# An antibody interface on a putative pterin-4-alpha-carbinolamine dehydratase

A tyrosine on a helix is the landmark of this site on a putative pterin-4-alpha-carbinolamine dehydratase. The starting antibody Fv meets that helix with its light chain and a nearby glycine-containing loop mainly with its heavy chain. All structures and binding effects described here are computed, and none is measured experimentally.

Target sequence, possibly one domain of the protein: MDFTSKHCVPCEGGIDPYKLTQAQEYLKAVEGWEILEGDTLKLQRKFEFKDFKEAMGFVNKVADLANSEDHHPNINIHSYKKVNITLYTHAIGGLSENDYIMAAKINQLV

Starting Fv: VH: QVQLKESGPGLVAPSQSLSITCTVSGFSLTSSVINWVRQPPGKGLEWLGMIYGEGVTAYNSALKSRLSISKDNSKSQVFLKMNSLHTDDTARYYCARAIRNGKAYWGQGTTLTVSS VL: DIQMTQSPASLSASVGETVTITCRASGNIFLDLAWYQQKQGKSPQLLVYYADDLADGVPSRFSGSGSGTQYSLKINSLQPEDFGSYYCQHQDLTSSTFGGGTKLEIK

Predicted structure:
Amino acid sequence: MDFTSKHCVPCEGGIDPYKLTQAQEYLKAVEGWEILEGDTLKLQRKFEFKDFKEAMGFVNKVADLANSEDHHPNINIHSYKKVNITLYTHAIGGLSENDYIMAAKINQLV
Amino acid sequence: QVQLKESGPGLVAPSQSLSITCTVSGFSLTSSVINWVRQPPGKGLEWLGMIYGEGVTAYNSALKSRLSISKDNSKSQVFLKMNSLHTDDTARYYCARAIRNGKAYWGQGTTLTVSS
Amino acid sequence: DIQMTQSPASLSASVGETVTITCRASGNIFLDLAWYQQKQGKSPQLLVYYADDLADGVPSRFSGSGSGTQYSLKINSLQPEDFGSYYCQHQDLTSSTFGGGTKLEIK
Repeated sequence: MDFTSKHCVPCEGGIDPYKLTQAQEYLKAVEGWEILEGDTLKLQRKFEFKDFKEAMGFVNKVADLANSEDHHPNINIHSYKKVNITLYTHAIGGLSENDYIMAAKINQLV
Repeated sequence: QVQLKESGPGLVAPSQSLSITCTVSGFSLTSSVINWVRQPPGKGLEWLGMIYGEGVTAYNSALKSRLSISKDNSKSQVFLKMNSLHTDDTARYYCARAIRNGKAYWGQGTTLTVSS
Repeated sequence: DIQMTQSPASLSASVGETVTITCRASGNIFLDLAWYQQKQGKSPQLLVYYADDLADGVPSRFSGSGSGTQYSLKINSLQPEDFGSYYCQHQDLTSSTFGGGTKLEIK
């Protein structure tokens, strides 16, 4: 399944977050992402760029995408050229299809 | 006690419009997803659409030009409207809360007959 | 849109037998599949969700399995109360599709 053709849907709860087995199946459709296990399952991908300017350029593209989909990741810039993108759906306390849609679209930005 | 109950007109003429109300109790519509499903006599289940807690809707693509789902959170009611009725729209209409924590809740359904 | 092809459409079996009902999706549905039982004149009742999780109160003789595009509901040691219709359902954030149904008749 190609998630880049889909769009995020606002969720206020009322659905379950993915259990680990489902999250792992969906992970096969998004290259480079990993599942962070804890109280809340999250998706994360780490990126490294040539310099701070290129890192910020990527972050700004992610920001534009997040605004257009109305689904916002946690973005961490550190060590001037490294960026971690972490995704989960706050309203359900875990992973939903929205997180995988964003992960796939973020992959298109590199 | 989660409960859903559908109420509607029972009999409607072709080309007219349908309005069915789903009244819920035991849970909040602001944090729930409600589906509408119909079942023609002797036939299978057909999904019509859904409404999220914040009011976002989605519809069966084959029917979406004729469907509208809305709700009134303060009255604990969800509404299904369908225009341009055909005799093929004769069915039992259900509202159901989406699967959550291994549970699904369905109303008893209400029968709509579309007859000239 | 995902299409669900359910088979068989009808099935006759004796008490004590094992039966299997299948659903094939037109694309990967990532374990987002539920099974329902519906007795005549009644609302559907959830049997299985997320492909293989049994709903509360469902006897362990029911089991779901599958992945990708192929999913099955198995009923071991068929009982008289298992008579009725069975439906699979896939749902994502913007759509839902039921299989065509299987009518299970018990002799």

H: and L: mark the antibody's heavy and light chains, and unprefixed residues belong to the target. Numbering runs sequentially along each chain and follows no antibody scheme. Each trial modifies the incumbent, the best design so far, and is compared with it.

## CDR-L1 and the target helix

The first trial combines H:G102L in CDR-H3, L:F30W in CDR-L1 and L:D92T in CDR-L3, and is predicted to weaken binding greatly. In the incumbent, H:Gly102 grazes Asp16, L:Phe30 rests against Met1, Phe3, Glu25 and Tyr26, and L:Asp92 forms a salt bridge with Lys6. The variant cannot be placed reliably on the target. Added bulk or the removed charge could be responsible, but the changes cannot be separated.

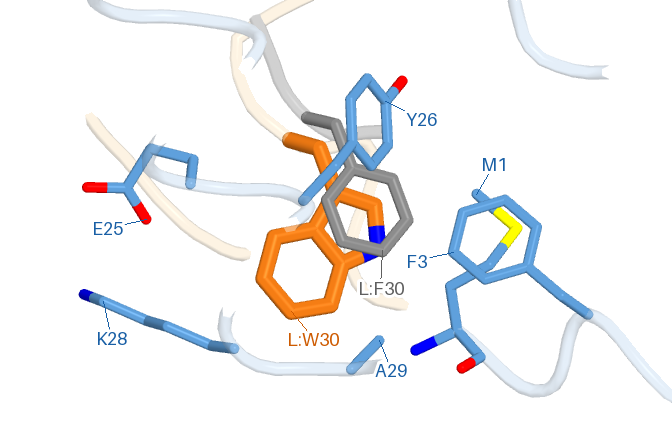
L:F30W near Met1, Phe3, Glu25 and Tyr26, with the old side chain in gray, the new one in orange and target residues in blue. Here and below, any dashes link polar atoms that lie close in one sampled model; the discussion ignores those that don't recur across predictions.

L:F30N alone is also predicted to weaken binding. Asparagine hydrogen-bonds to Gln22 and stays against Glu25 and Tyr26, but loses Met1 and Phe3. Nearby, the hydrogen bonds from L:Asp32 to Tyr26 and from L:Tyr50 to Asp16 disappear, although L:Tyr50 gains one to the Pro17 backbone. A small amide seems a poor substitute for a ring on this partly hydrophobic patch.

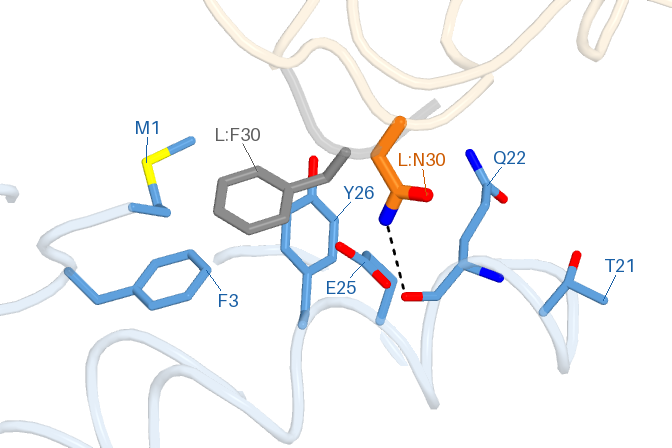
L:F30N beside Phe3, Gln22, Glu25 and Tyr26.

## Charged and polar contacts

Together, H:E54K, H:N101K and L:D53I are predicted to strengthen binding, and all are carried forward. In CDR-H2, H:Glu54 puts a negative charge beside Glu12, whereas lysine forms a salt bridge with it. H:Lys101 in CDR-H3 retains the backbone hydrogen bond to Asp16. In CDR-L2, L:Ile53 trades a salt bridge with Lys19 for packing against it. Turning repulsion into attraction at Glu12 is a plausible cause, though no trial isolates it.

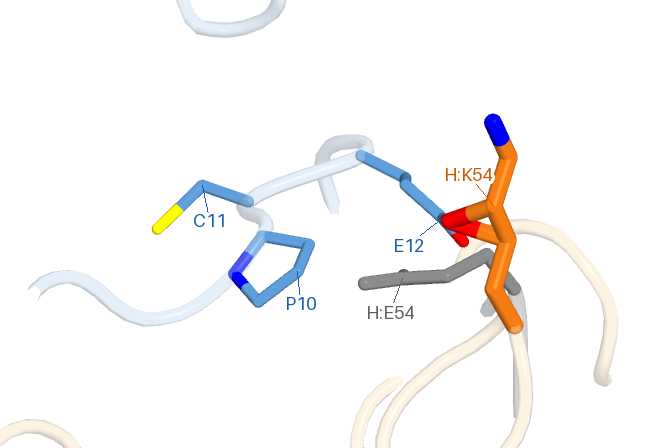
H:E54K beside Pro10, Cys11 and Glu12.

The CDR-L1 change L:D32N is predicted to strengthen binding further and joins the incumbent. Asparagine hydrogen-bonds to Gln22 and Tyr26 as aspartate does, while packing at Thr21 and Lys19 by other light-chain residues recedes. The contacts do not explain the gain. A neutral amide may be cheaper to bury against this rather acidic surface.

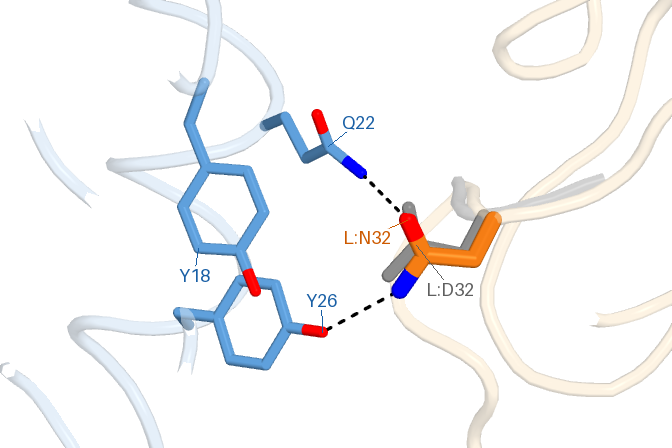
L:D32N with Tyr18, Gln22 and Tyr26.

## The loop from Val9 to Asp16

A large predicted weakening of binding follows L:L93Y in CDR-L3. Leucine lies against Val9, Cys11 and Glu97. Tyrosine keeps the latter two and reaches Ile15 and Ser96, but leaves Val9. In CDR-L1, L:Phe30 loses Phe3 and L:Leu31 shifts from Glu25 to Thr21, suggesting that the larger side chain disturbs the seating of the light chain.

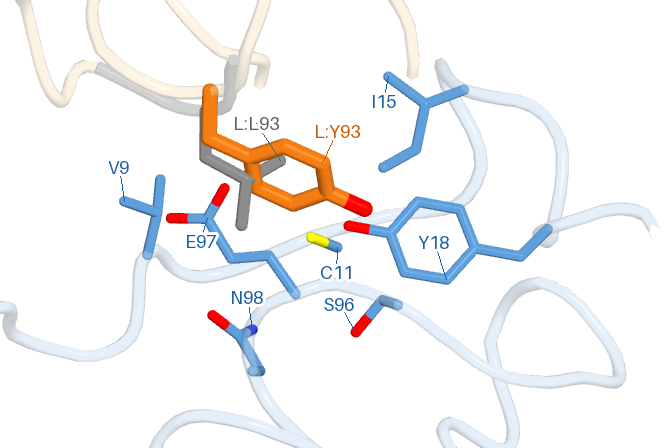
L:L93Y among Val9, Cys11, Ile15, Ser96 and Glu97.

H:I99N in CDR-H3 leaves predicted binding about the same and is not retained. Both side chains only brush the loop near Asp16. H:Arg100 gains a hydrogen bond to the Gly13 backbone while H:Ser31 loses one to Gly14, and these shifts may cancel.

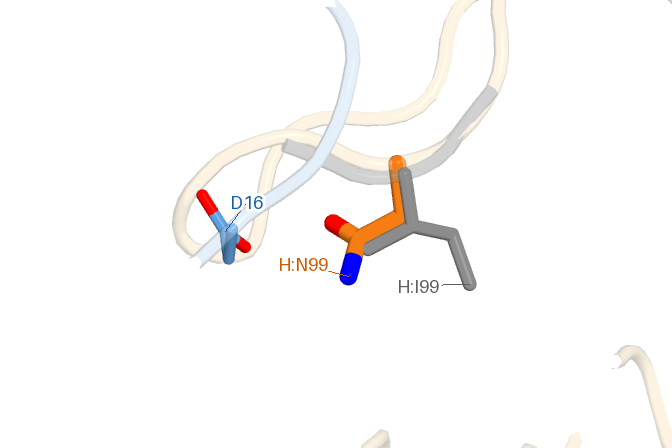
H:I99N near Asp16.

In CDR-H2, H:A58F is predicted to strengthen binding and enters the incumbent. Alanine makes no lasting contact, whereas phenylalanine reaches Val9, and H:Arg100 again bonds to the Gly13 backbone. Covering the hydrophobic valine is the likelier benefit, since that bond brings no net gain in the preceding trial.

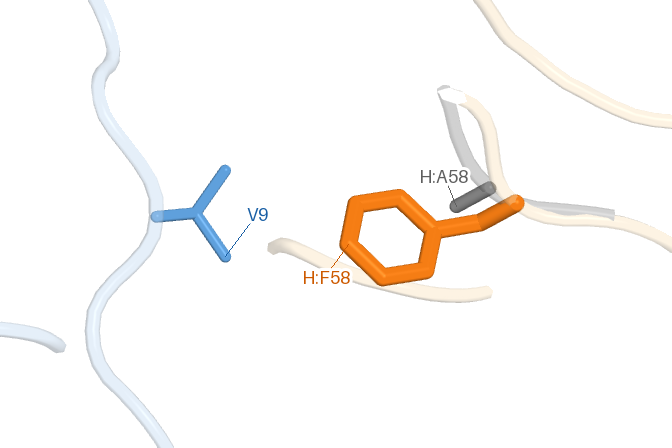
H:A58F beside Val9.

The combination of H:K54M, H:G102Q and L:L93D is predicted to weaken binding sharply. It removes the charge that pairs with Glu12, enlarges the glycine near Asp16, and puts an acid where leucine meets Val9 and Glu97. Any of these could contribute, and no dependable bound structure emerges to distinguish them.

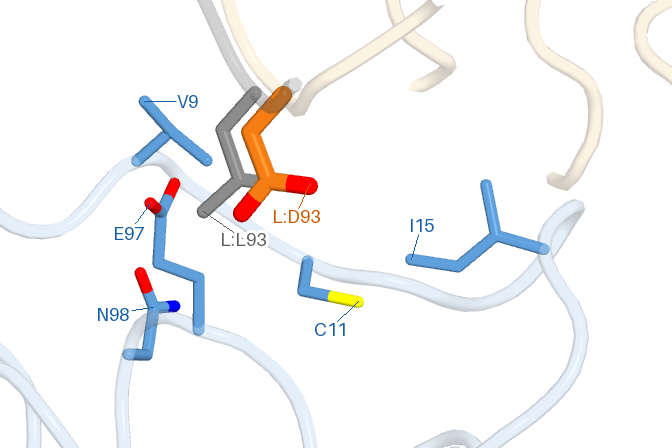
L:L93D with Val9, Cys11 and Glu97.

Predicted binding is essentially unchanged by H:R100K in CDR-H3, so arginine stays. Lysine preserves the positive charge and the hydrogen bond to the Gly13 backbone. It gives up packing on Gly14 at no evident cost.

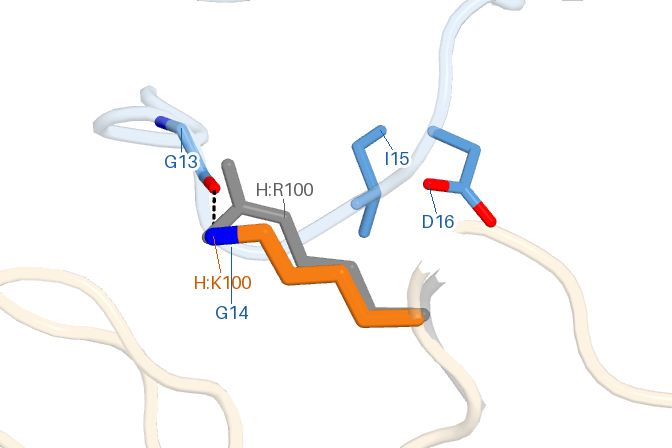
H:R100K along Gly13, Gly14, Ile15 and Asp16.

## Contacts across the loop and helix

H:K54G, H:K101D and L:N32E together are predicted to weaken binding severely. The incumbent residues engage Glu12, Asp16 and the Gln22–Tyr26 pair, respectively, while the variant has no trustworthy binding geometry. Every change makes the antibody more negative opposite an acidic site, which offers a collective explanation without singling one out.

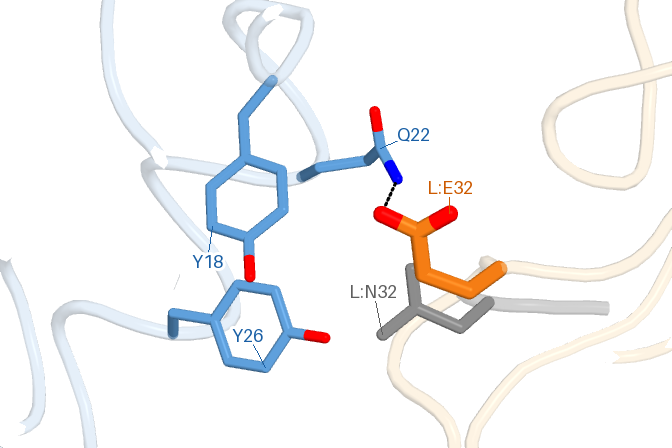
L:N32E near Tyr18, Gln22 and Tyr26.

The next trial joins H:S32A and H:V33I in CDR-H1 with L:F30L, and is likewise predicted to weaken binding greatly. The heavy-chain positions keep their contacts with Gly14. Leucine meets Met1 and Tyr26 but lacks the phenylalanine's reach to Phe3, Glu25 and Ala29, and L:Tyr50 loses its hydrogen bond to Asp16. Loss of the ring is the leading suspect, consistent with L:F30N, although it is not isolated here.

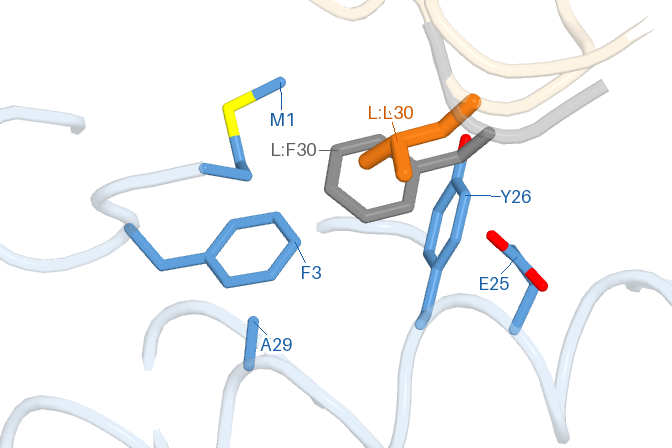
L:F30L with Met1, Phe3, Glu25, Tyr26 and Ala29.

H:S31N in CDR-H1 has no appreciable predicted effect on binding and is set aside. Serine and asparagine both skim Glu12, Gly13 and Gly14, so the longer polar group apparently finds no firm partner.

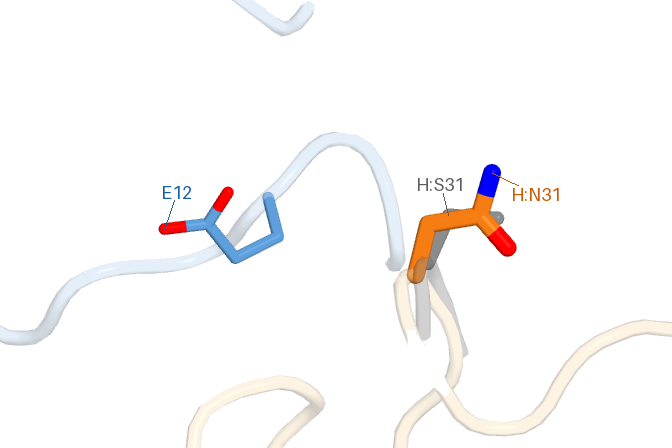
H:S31N near Glu12.

## The region around Gly14, Asp16 and Gln22

L:Y50T in CDR-L2 is predicted to strengthen binding and is adopted. Tyrosine packs against Asp16 and hydrogen-bonds to it, whereas threonine leaves Asp16 and sits against Gln22. A gain despite the lost bond suggests that a compact side chain fits better here than a ring.

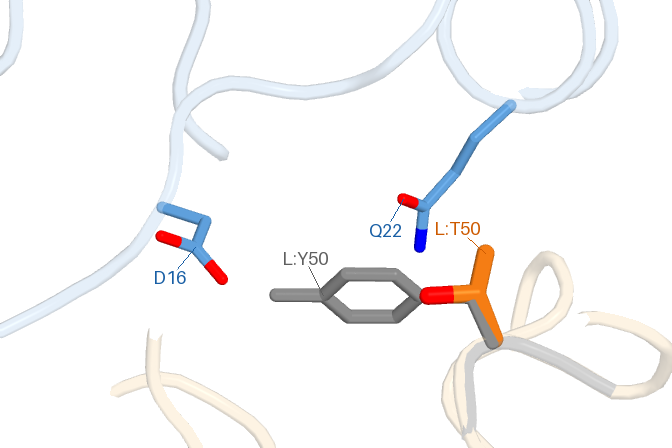
L:Y50T with Asp16 and Gln22.

With H:R100Q, predicted binding holds level and the incumbent stands. Glutamine keeps the Gly14 packing but drops the Gly13 hydrogen bond, and H:Tyr52 loses contact with Cys11. Neither the bond nor the positive charge appears essential.

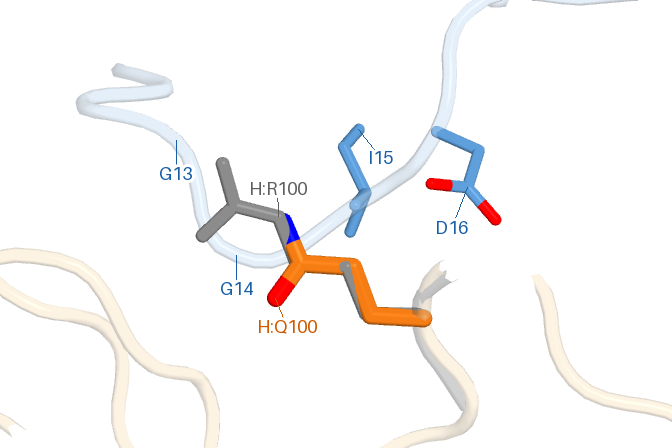
H:R100Q beside Gly13, Gly14 and Asp16.

The CDR-H1 change H:V33L is also predicted to be neutral and is not kept. Valine packs on Gly14, while leucine only brushes Gly14 and Ile15. The looser contact seems to be tolerated.

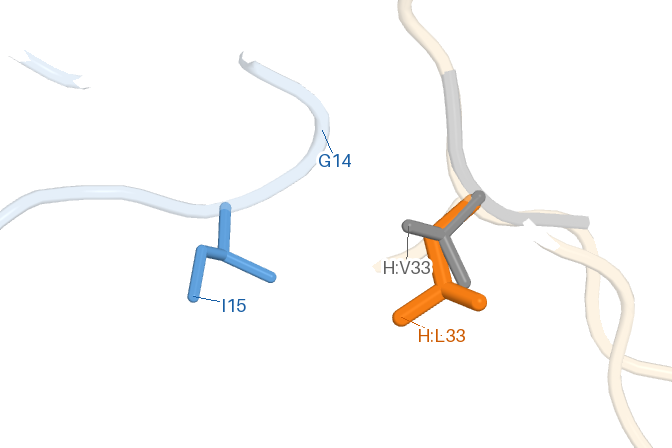
H:V33L near Gly14 and Ile15.

L:T50H is predicted to weaken binding, so threonine remains. Histidine makes only glancing contact with Asp16 and Gln22, in place of threonine's packing on Gln22. Both rings tried here fare worse than threonine, supporting a preference for a small side chain.

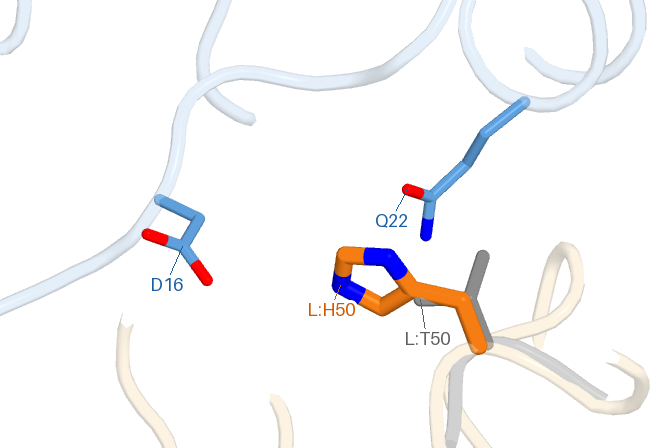
L:T50H with Asp16 and Gln22.

H:R100Y makes little difference to predicted binding and is not adopted. Tyrosine exchanges the Gly13 hydrogen bond for packing along Gly14, Ile15 and Asp16. H:Tyr52 gains Ile15, and H:Val33 shifts to it from Gly14. The broader contact brings no evident advantage.

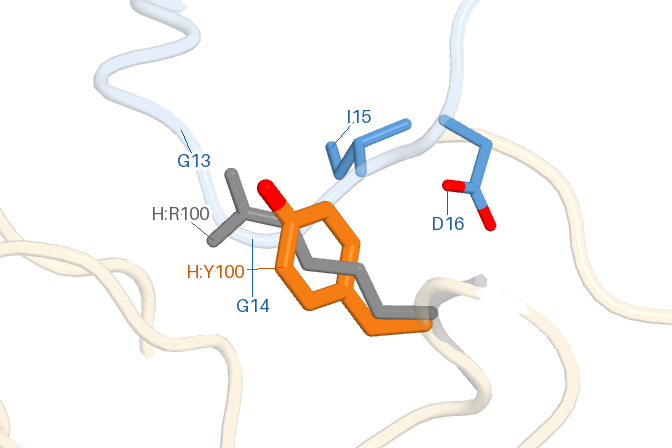
H:R100Y along Gly14, Ile15 and Asp16.

## The whole interface

The best design carries H:E54K, H:A58F, H:N101K, L:D32N, L:Y50T and L:D53I. It is predicted to bind far more strongly than the starting Fv, and its interface is modelled with confidence.

Final Fv: VH: QVQLKESGPGLVAPSQSLSITCTVSGFSLTSSVINWVRQPPGKGLEWLGMIYGKGVTFYNSALKSRLSISKDNSKSQVFLKMNSLHTDDTARYYCARAIRKGKAYWGQGTTLTVSS VL: DIQMTQSPASLSASVGETVTITCRASGNIFLNLAWYQQKQGKSPQLLVYTADILADGVPSRFSGSGSGTQYSLKINSLQPEDFGSYYCQHQDLTSSTFGGGTKLEIK

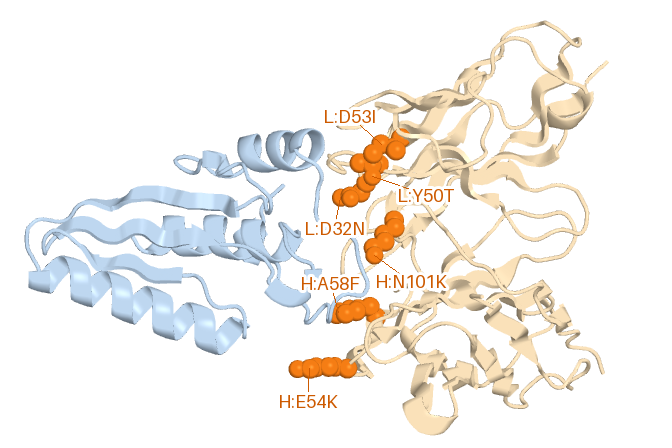
The final complex, with the target in pale blue, the antibody in pale orange and side chains that differ from the start as orange spheres.

## What the target favors

On the helical side, the predictions favor L:Phe30 across Met1, Phe3, Glu25, Tyr26 and Ala29, the neutral amide of L:Asn32 at Gln22 and Tyr26, and compact L:Thr50 against Gln22. On the loop, they favor hydrophobic cover for Val9 from H:Phe58 and L:Leu93, alongside H:Tyr52. A positive H:Lys54 opposite Glu12 is supported as part of a combined change, as are H:Lys101 and L:Ile53. The salt bridge from L:Asp92 to Lys6 persists but is never tested alone. Heavy-chain positions 31, 33, 99 and 100 tolerate the replacements tried, with no predicted gain.

The predictions argue against a small polar residue at L:30, a ring at L:50 and tyrosine at L:93. With less certainty, because the evidence comes from combinations, they also disfavor other replacements of L:Phe30, enlarging H:Gly102 and adding negative charge opposite this acidic site.